The surface covered by the binder combined a strand near the N-terminus of the target with the faces of neighbouring helices, where aromatic side chains lay among charged ones. The target was a ParE-like toxin domain-containing protein from a Dehalococcoidia bacterium, possibly represented here by a single domain, and the binder was a 114-residue nanobody (VHH). Binding was never measured, and every structure and outcome described here was computed.

Target sequence: MKSRTEARFWRAVDRLTPEVRRRAGIAFRQFSEDPSTRSLEFKKVGEPSLCSVRVTDAVRALGYLEGDTITWFWIGLHDEYIRRIRTS

Starting nanobody: QVQLVESGGGLVQAEGSLRLSCLVSGDTFDFGDLGWYRQAPGKQREFVARIDFGGFTYYADSVRGRFTISKDNSKKTLYLQMGSLQPEDTAVYYCRLRLTGDYWGQGTQVTVSS

Predicted structure:
Amino acid sequence: MKSRTEARFWRAVDRLTPEVRRRAGIAFRQFSEDPSTRSLEFKKVGEPSLCSVRVTDAVRALGYLEGDTITWFWIGLHDEYIRRIRTS
Amino acid sequence: QVQLVESGGGLVQAEGSLRLSCLVSGDTFDFGDLGWYRQAPGKQREFVARIDFGGFTYYADSVRGRFTISKDNSKKTLYLQMGSLQPEDTAVYYCRLRLTGDYWGQGTQVTVSS
């Protein structure tokens, strides 16, 4: 599994606290090593290929999976995550 | 502590080549967004290239096809291979790391003579 990142993903990262950014680094390292790591809860959450991983209890990241490549476009709080997966 | 140290700059003739290096000390090299930026005298700092933690590369239009960004995770080093250099490429080149923080190196001067 390969990861790409969009510019808007990094703008979302910039809005996170330093502690949440540190947790994101741990989560993406785990994802790179093994996407099936249970704490990540990596899963499809929308159409056609919208996927999520868990960064903390309150923070999720979203990407589109096409082939062997996931493109991360957003990271943020659970309330906004729920709105985004509902409208996909 | 995260520190970024650029090297490889210098004076080169037009149409020449240089390879810049950026050594990153710290624990987030593999999973950060790494990039090169440059600043010419009297101009704003501008994006040159970046490589994300999945290894995908992105380039400014002005350098596409001439510059290649890469990294070596085992050496914690980011590279910029610059070919077909022109006087307009003259600038201080900075490396940047983003994820757990926003870190910049001190820069390395590249001067391209005609």

Residues are numbered sequentially along each chain, without an antibody numbering scheme. All substitutions were made in the nanobody, in or beside its binding loops (CDR1 to CDR3). Each candidate was built on, and compared with, the parent sequence, meaning the best design up to that point.

## Candidate 1: position 100

This candidate carried phenylalanine in place of Thr100, a CDR3 residue that grazed the target's Arg21 and Arg22. Set against the parent sequence, it was predicted to be a weaker binder and was dropped. It could not be placed confidently on the target, perhaps because a rigid ring was too bulky beside these arginines.

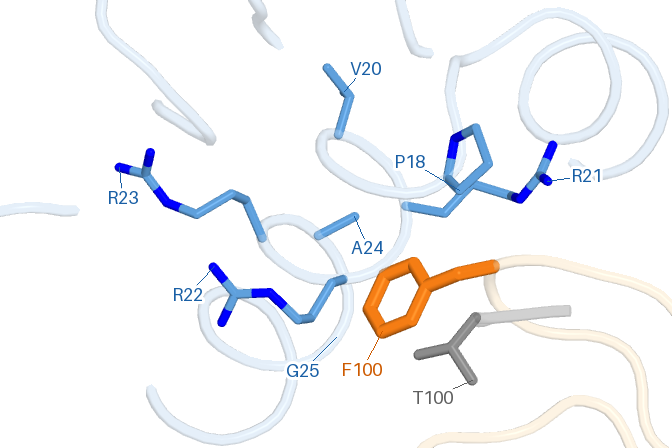
Phenylalanine in place of Thr100, overlaid on the earlier pose near target Arg21 and Arg22, with the old side chain gray, the new one orange and the target blue. Here and below, any dashes link polar atoms that lie close in one sampled model; the description keeps to bonds found in a majority of the models.

## Candidate 2: positions 52 and 100

Asparagine in place of Asp52 was combined with leucine in place of Thr100. In CDR2, Asp52 had rested against the target's Thr5 and hydrogen-bonded to its backbone and side chain, while Thr100 lay at the edge of the helical arginines. The predicted effect on binding was unfavorable, and no reliable pose emerged. Asparagine may have been a poorer hydrogen-bond acceptor, or leucine too large, but the two effects could not be separated.

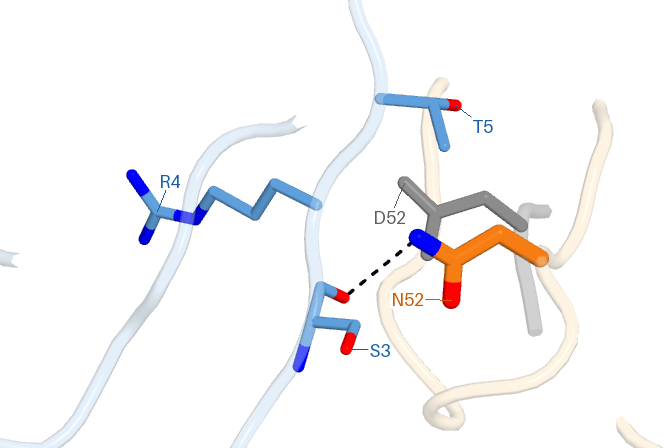
Asparagine in place of Asp52, with target Ser3, Arg4 and Thr5.

## Candidate 3: position 54

Phenylalanine was introduced in place of Gly54, which made only glancing contact with the target's Ser3 from CDR2. After this substitution, the predicted affinity was lower and the binding geometry uncertain. Glycine permits backbone angles that other residues resist, so the ring may have strained the loop or simply lacked room.

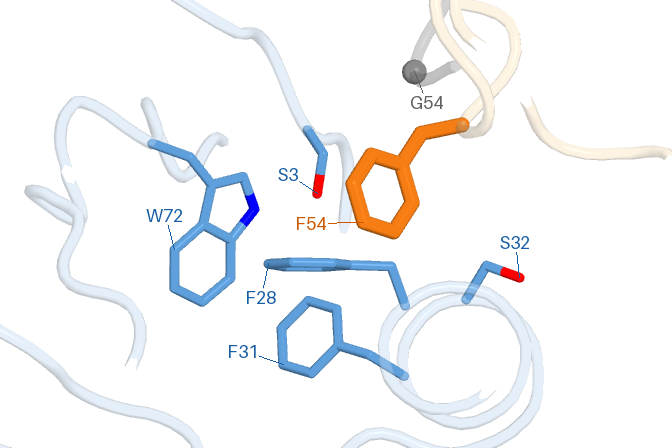
Phenylalanine in place of Gly54, with target Ser3, Phe28 and Trp72.

## Candidate 4: position 98

Here tyrosine stood in place of Arg98, a CDR3 residue that lay against the target's Trp10 and formed a salt bridge with its Asp14. The modelled interaction suffered, and the complex had no well-defined arrangement. Tyrosine could in principle stack on tryptophan, but it lacks the positive charge that probably suited arginine to both neighbours.

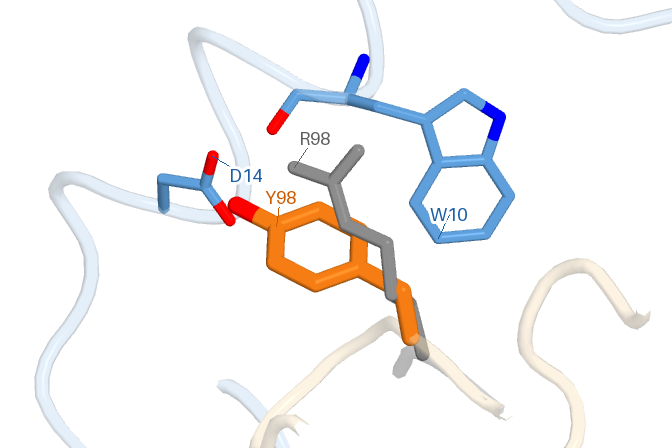
Tyrosine in place of Arg98, overlaid on the earlier pose beside target Trp10 and Asp14.

## Candidate 5: position 33

Lysine in place of Asp33 reversed the charge of a CDR1 residue that leaned on the target's Trp10. This nanobody was expected to bind less tightly than the parent sequence. With no dependable pose the cause remained open, although a longer, positive side chain may have fitted poorly so near the binder's own Arg98.

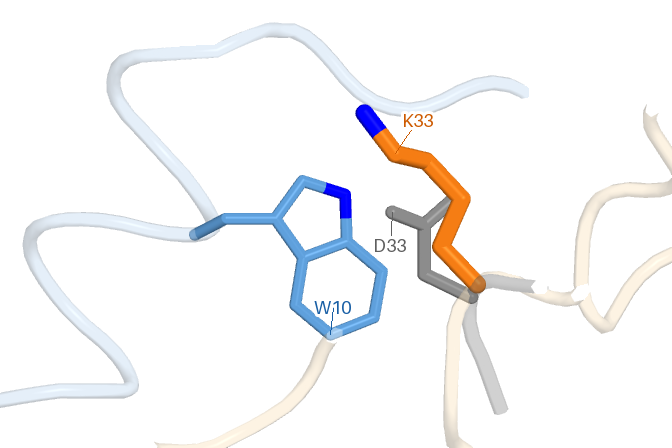
Lysine in place of Asp33, with target Trp10.

## Candidate 6: positions 55 and 98

Leucine in place of Gly55 accompanied histidine in place of Arg98. The CDR2 glycine had no persistent contact with the target, whereas the arginine engaged its Trp10 and Asp14. The variant was a weaker predicted binder, without a credible docked position. Histidine, short and mostly neutral, was unlikely to preserve the salt bridge, though losing the glycine could also have contributed. The starting design remained the parent sequence.

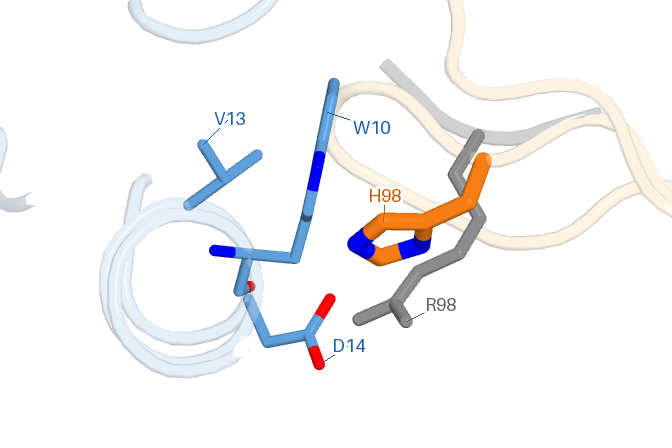
Histidine in place of Arg98, overlaid on the earlier pose near target Trp10, Val13 and Asp14.

## Candidate 7: positions 28 and 32

CDR1 received isoleucine in place of Thr28 and methionine in place of Gly32. The threonine had made no lasting contact, and the glycine only brushed the target's Trp10. The computed effect on binding was favorable, and this candidate became the parent sequence.

Neither new residue touched the target consistently, although the binder's Leu99 gained contact with the target's Ala24. The contacts therefore explained little. The pair may have acted indirectly, by adjusting the shape of the loops, and neither could be credited alone.

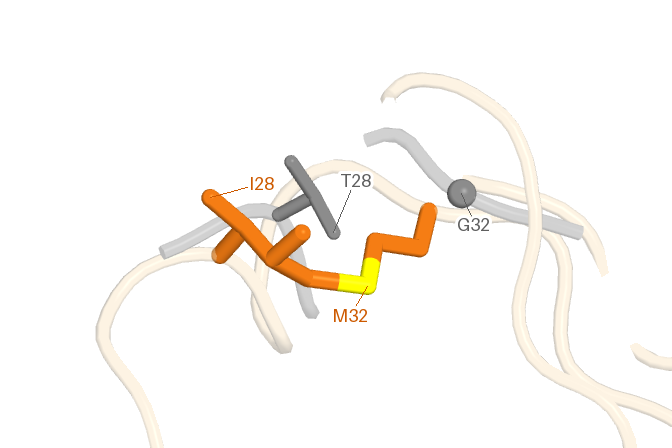
Isoleucine in place of Thr28 and methionine in place of Gly32, with no target residue near enough to be drawn.

## Candidate 8: positions 99 and 100

Glutamate was installed in place of both Leu99 and Thr100. The leucine had nestled among the target's Trp10, Val13, Ala24, Gly25 and Phe28, and the threonine now rested on its Arg22. With these substitutions, the predicted affinity was far lower, and no convincing pose was found. Although nearby arginines offered complementary charge, a carboxylate in the nonpolar patch would plausibly have been costly to bury. The longer side chain at position 100 may have added to the loss.

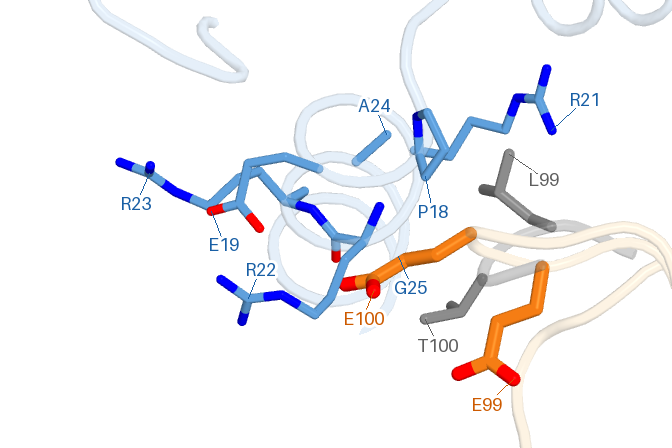
Glutamate in place of Leu99 and Thr100, overlaid on the earlier pose near target Arg21, Arg22, Ala24 and Gly25.

## Candidate 9: position 58

Tryptophan was tested in place of Tyr58, a CDR2 residue hydrogen-bonded to the backbone of the target's Thr5. The predicted interaction suffered severely, leaving the nanobody's placement unresolved. Tryptophan is wider and has no hydroxyl, so it probably could not reproduce that bond.

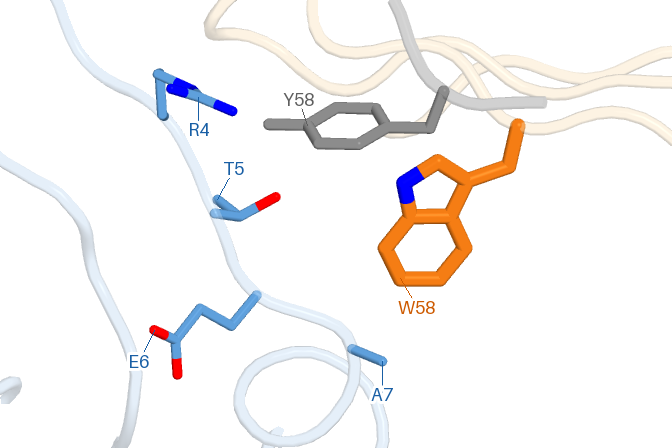
Tryptophan in place of Tyr58, with target Arg4, Thr5, Glu6 and Ala7.

## Candidate 10: position 100

Histidine in place of Thr100 altered the residue lying against the target's Arg22. This nanobody was expected to bind much less tightly, and its pose was unreliable. As with phenylalanine, a ring may have exceeded the available space, even though this one was polar.

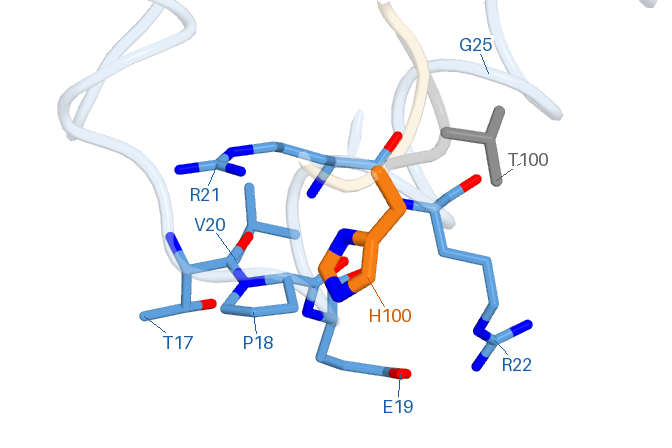
Histidine in place of Thr100, overlaid on the earlier pose near target Arg21, Arg22 and Gly25.

## Candidate 11: position 100

The same contact with the target's Arg22 was varied with glutamine in place of Thr100. Relative to the parent sequence, this was a much weaker predicted binder, again with no settled pose. Since glutamine is flexible and neutral, size seemed a likelier common difficulty at this position than rigidity or charge.

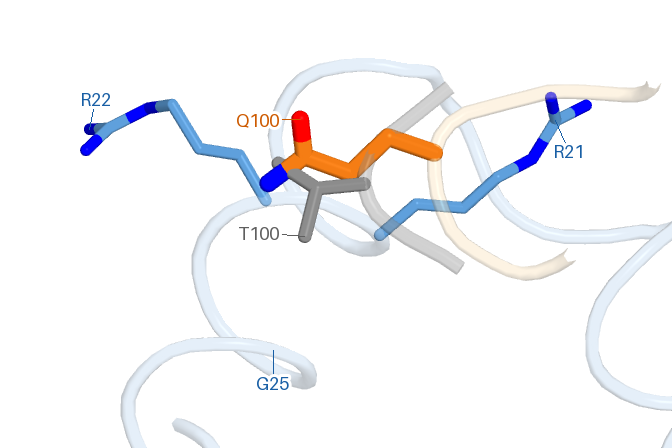
Glutamine in place of Thr100, with target Arg21, Arg22 and Gly25.

## Candidate 12: positions 56 and 96

Arginine in place of Phe56 was paired with lysine in place of Arg96. The CDR2 phenylalanine had covered the target's Ser3, Arg4 and Thr69, while Arg96 in CDR3 only just reached its Asp14. The computed effect on binding was strongly unfavorable, and no trustworthy complex was obtained. Exchanging a ring for a positive charge near the target's Lys2 and Arg4 seemed the more disruptive step, but neither substitution was tested alone.

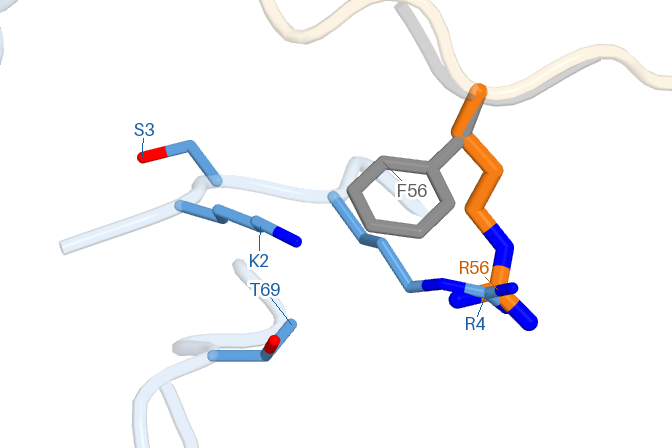
Arginine in place of Phe56, overlaid on the earlier pose beside target Lys2, Ser3, Arg4 and Thr69.

## Candidate 13: positions 33 and 52

This candidate had methionine in place of Asp33, which contacted the target's Trp10, and serine in place of Asp52, which hydrogen-bonded to its Thr5. The predicted affinity was much lower, and the orientation on the target was indeterminate. Serine may have been too short to keep the hydrogen bonds, and methionine may have crowded the tryptophan. Both readings agreed with the earlier losses at these positions, and the parent sequence was still candidate 7.

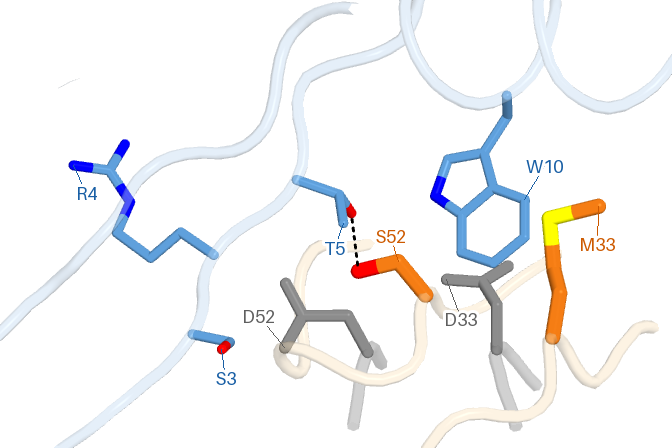
Methionine in place of Asp33 and serine in place of Asp52, with target Ser3, Arg4, Thr5 and Trp10.

## Candidate 14: position 99

Glycine in place of Leu99 removed the side chain that contacted the target's Trp10, Val13, Ala24, Gly25 and Phe28. The modelled interaction benefited greatly, and the variant was adopted as the parent sequence.

Gly99 only skimmed the target's Trp10, Val13 and Arg21, but the binder's Phe31, in CDR1, gained packing against the target's Phe9, Trp10 and Val13. Leucine had apparently occupied space that this ring could fill better. On that reading the patch still needed a nonpolar occupant, and glutamate at position 99 would have both obstructed the ring and introduced a charge.

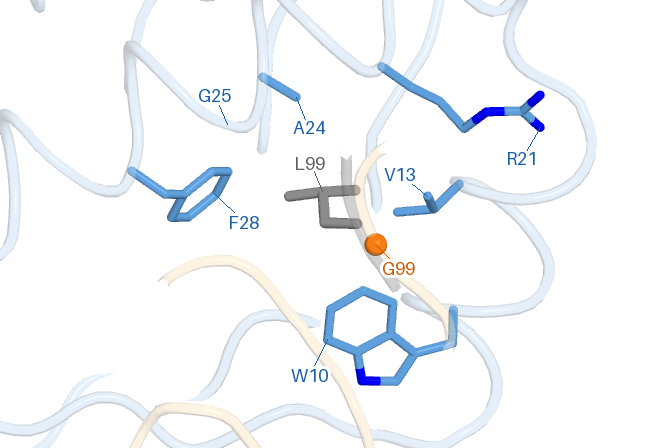
Glycine in place of Leu99, with target Trp10, Val13, Arg21, Ala24, Gly25 and Phe28.

## Candidate 15: position 98

Valine was placed in the position of Arg98, which still packed against the target's Trp10 and paired with its Asp14. The nanobody was predicted to bind far less tightly, could not be positioned with confidence, and was discarded. Like tyrosine and histidine, valine lacked arginine's combination of reach and stable positive charge, which suggested a shared cause.

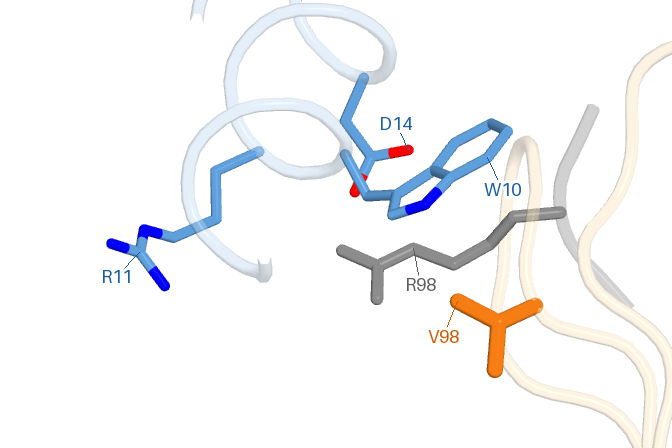
Valine in place of Arg98, with target Trp10, Arg11 and Asp14.

## Candidate 16: positions 29 and 100

Tryptophan in place of Phe29 was combined with serine in place of Thr100. The CDR1 phenylalanine had no stable contact with the target, and the threonine lightly touched its Arg21, Arg22 and Gly25. Compared with the parent sequence, the variant was a stronger predicted binder, and both substitutions were kept.

Trp29 lay against the target's Arg21 and Arg22, while Ser100 hydrogen-bonded through its backbone to Arg21. An indole offers a broad face for cation–π interactions, and serine, the only smaller residue tried at position 100, may have allowed a closer approach. Their separate contributions were not established.

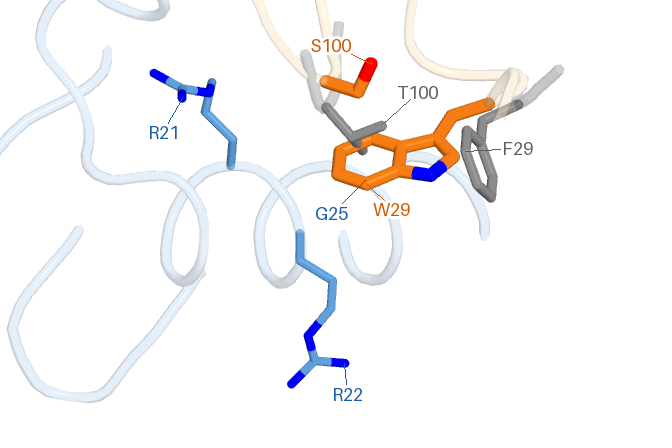
Tryptophan in place of Phe29 and serine in place of Thr100, with target Arg21, Arg22 and Gly25.

## The resulting design

Candidate 16 was the best design overall, with a confidently modelled interface and predicted binding far better than at the start. It carried Ile28, Trp29, Met32, Gly99 and Ser100.

Final sequence: QVQLVESGGGLVQAEGSLRLSCLVSGDIWDFMDLGWYRQAPGKQREFVARIDFGGFTYYADSVRGRFTISKDNSKKTLYLQMGSLQPEDTAVYYCRLRGSGDYWGQGTQVTVSS

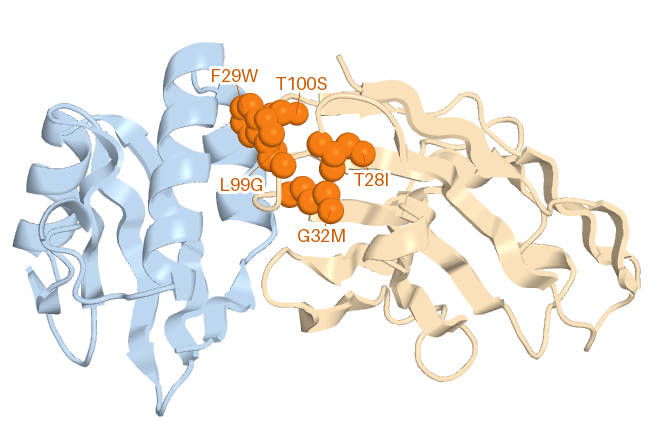
The whole final complex, with the target pale blue, the binder pale orange and the side chains differing from the start as orange spheres.

## What the predictions favored

On the target's helices, the predictions favored an aromatic ring, the binder's Phe31, in the patch formed by Phe9, Trp10, Val13, Ala24, Gly25 and Phe28, with glycine at position 99 apparently making room for it. The target's Trp10 was also flanked by the binder's Asp33, Phe53 and Arg98, and its Asp14 formed salt bridges with the binder's Arg96 and Arg98. Near the target's Arg21 and Arg22, the preferred pairing was tryptophan at position 29 with a small residue at 100, while the binder's Asp30 paired with the target's Arg29.

Along the strand, the favored designs kept Arg50, Asp52 and Tyr58 as hydrogen-bond partners for the target's Thr5, and aromatic residues at 53 and 56 to cover the neighbouring surface. Arg50 and Phe53 were never varied, so their roles rested on modelled contacts alone.

The predictions argued against replacing Arg98, Asp33 or Tyr58, adding bulk at position 54, or exceeding the size of threonine at position 100. On the weaker evidence of paired substitutions, they also disfavored losing Asp52, a negative charge at position 99 and a positive charge at position 56.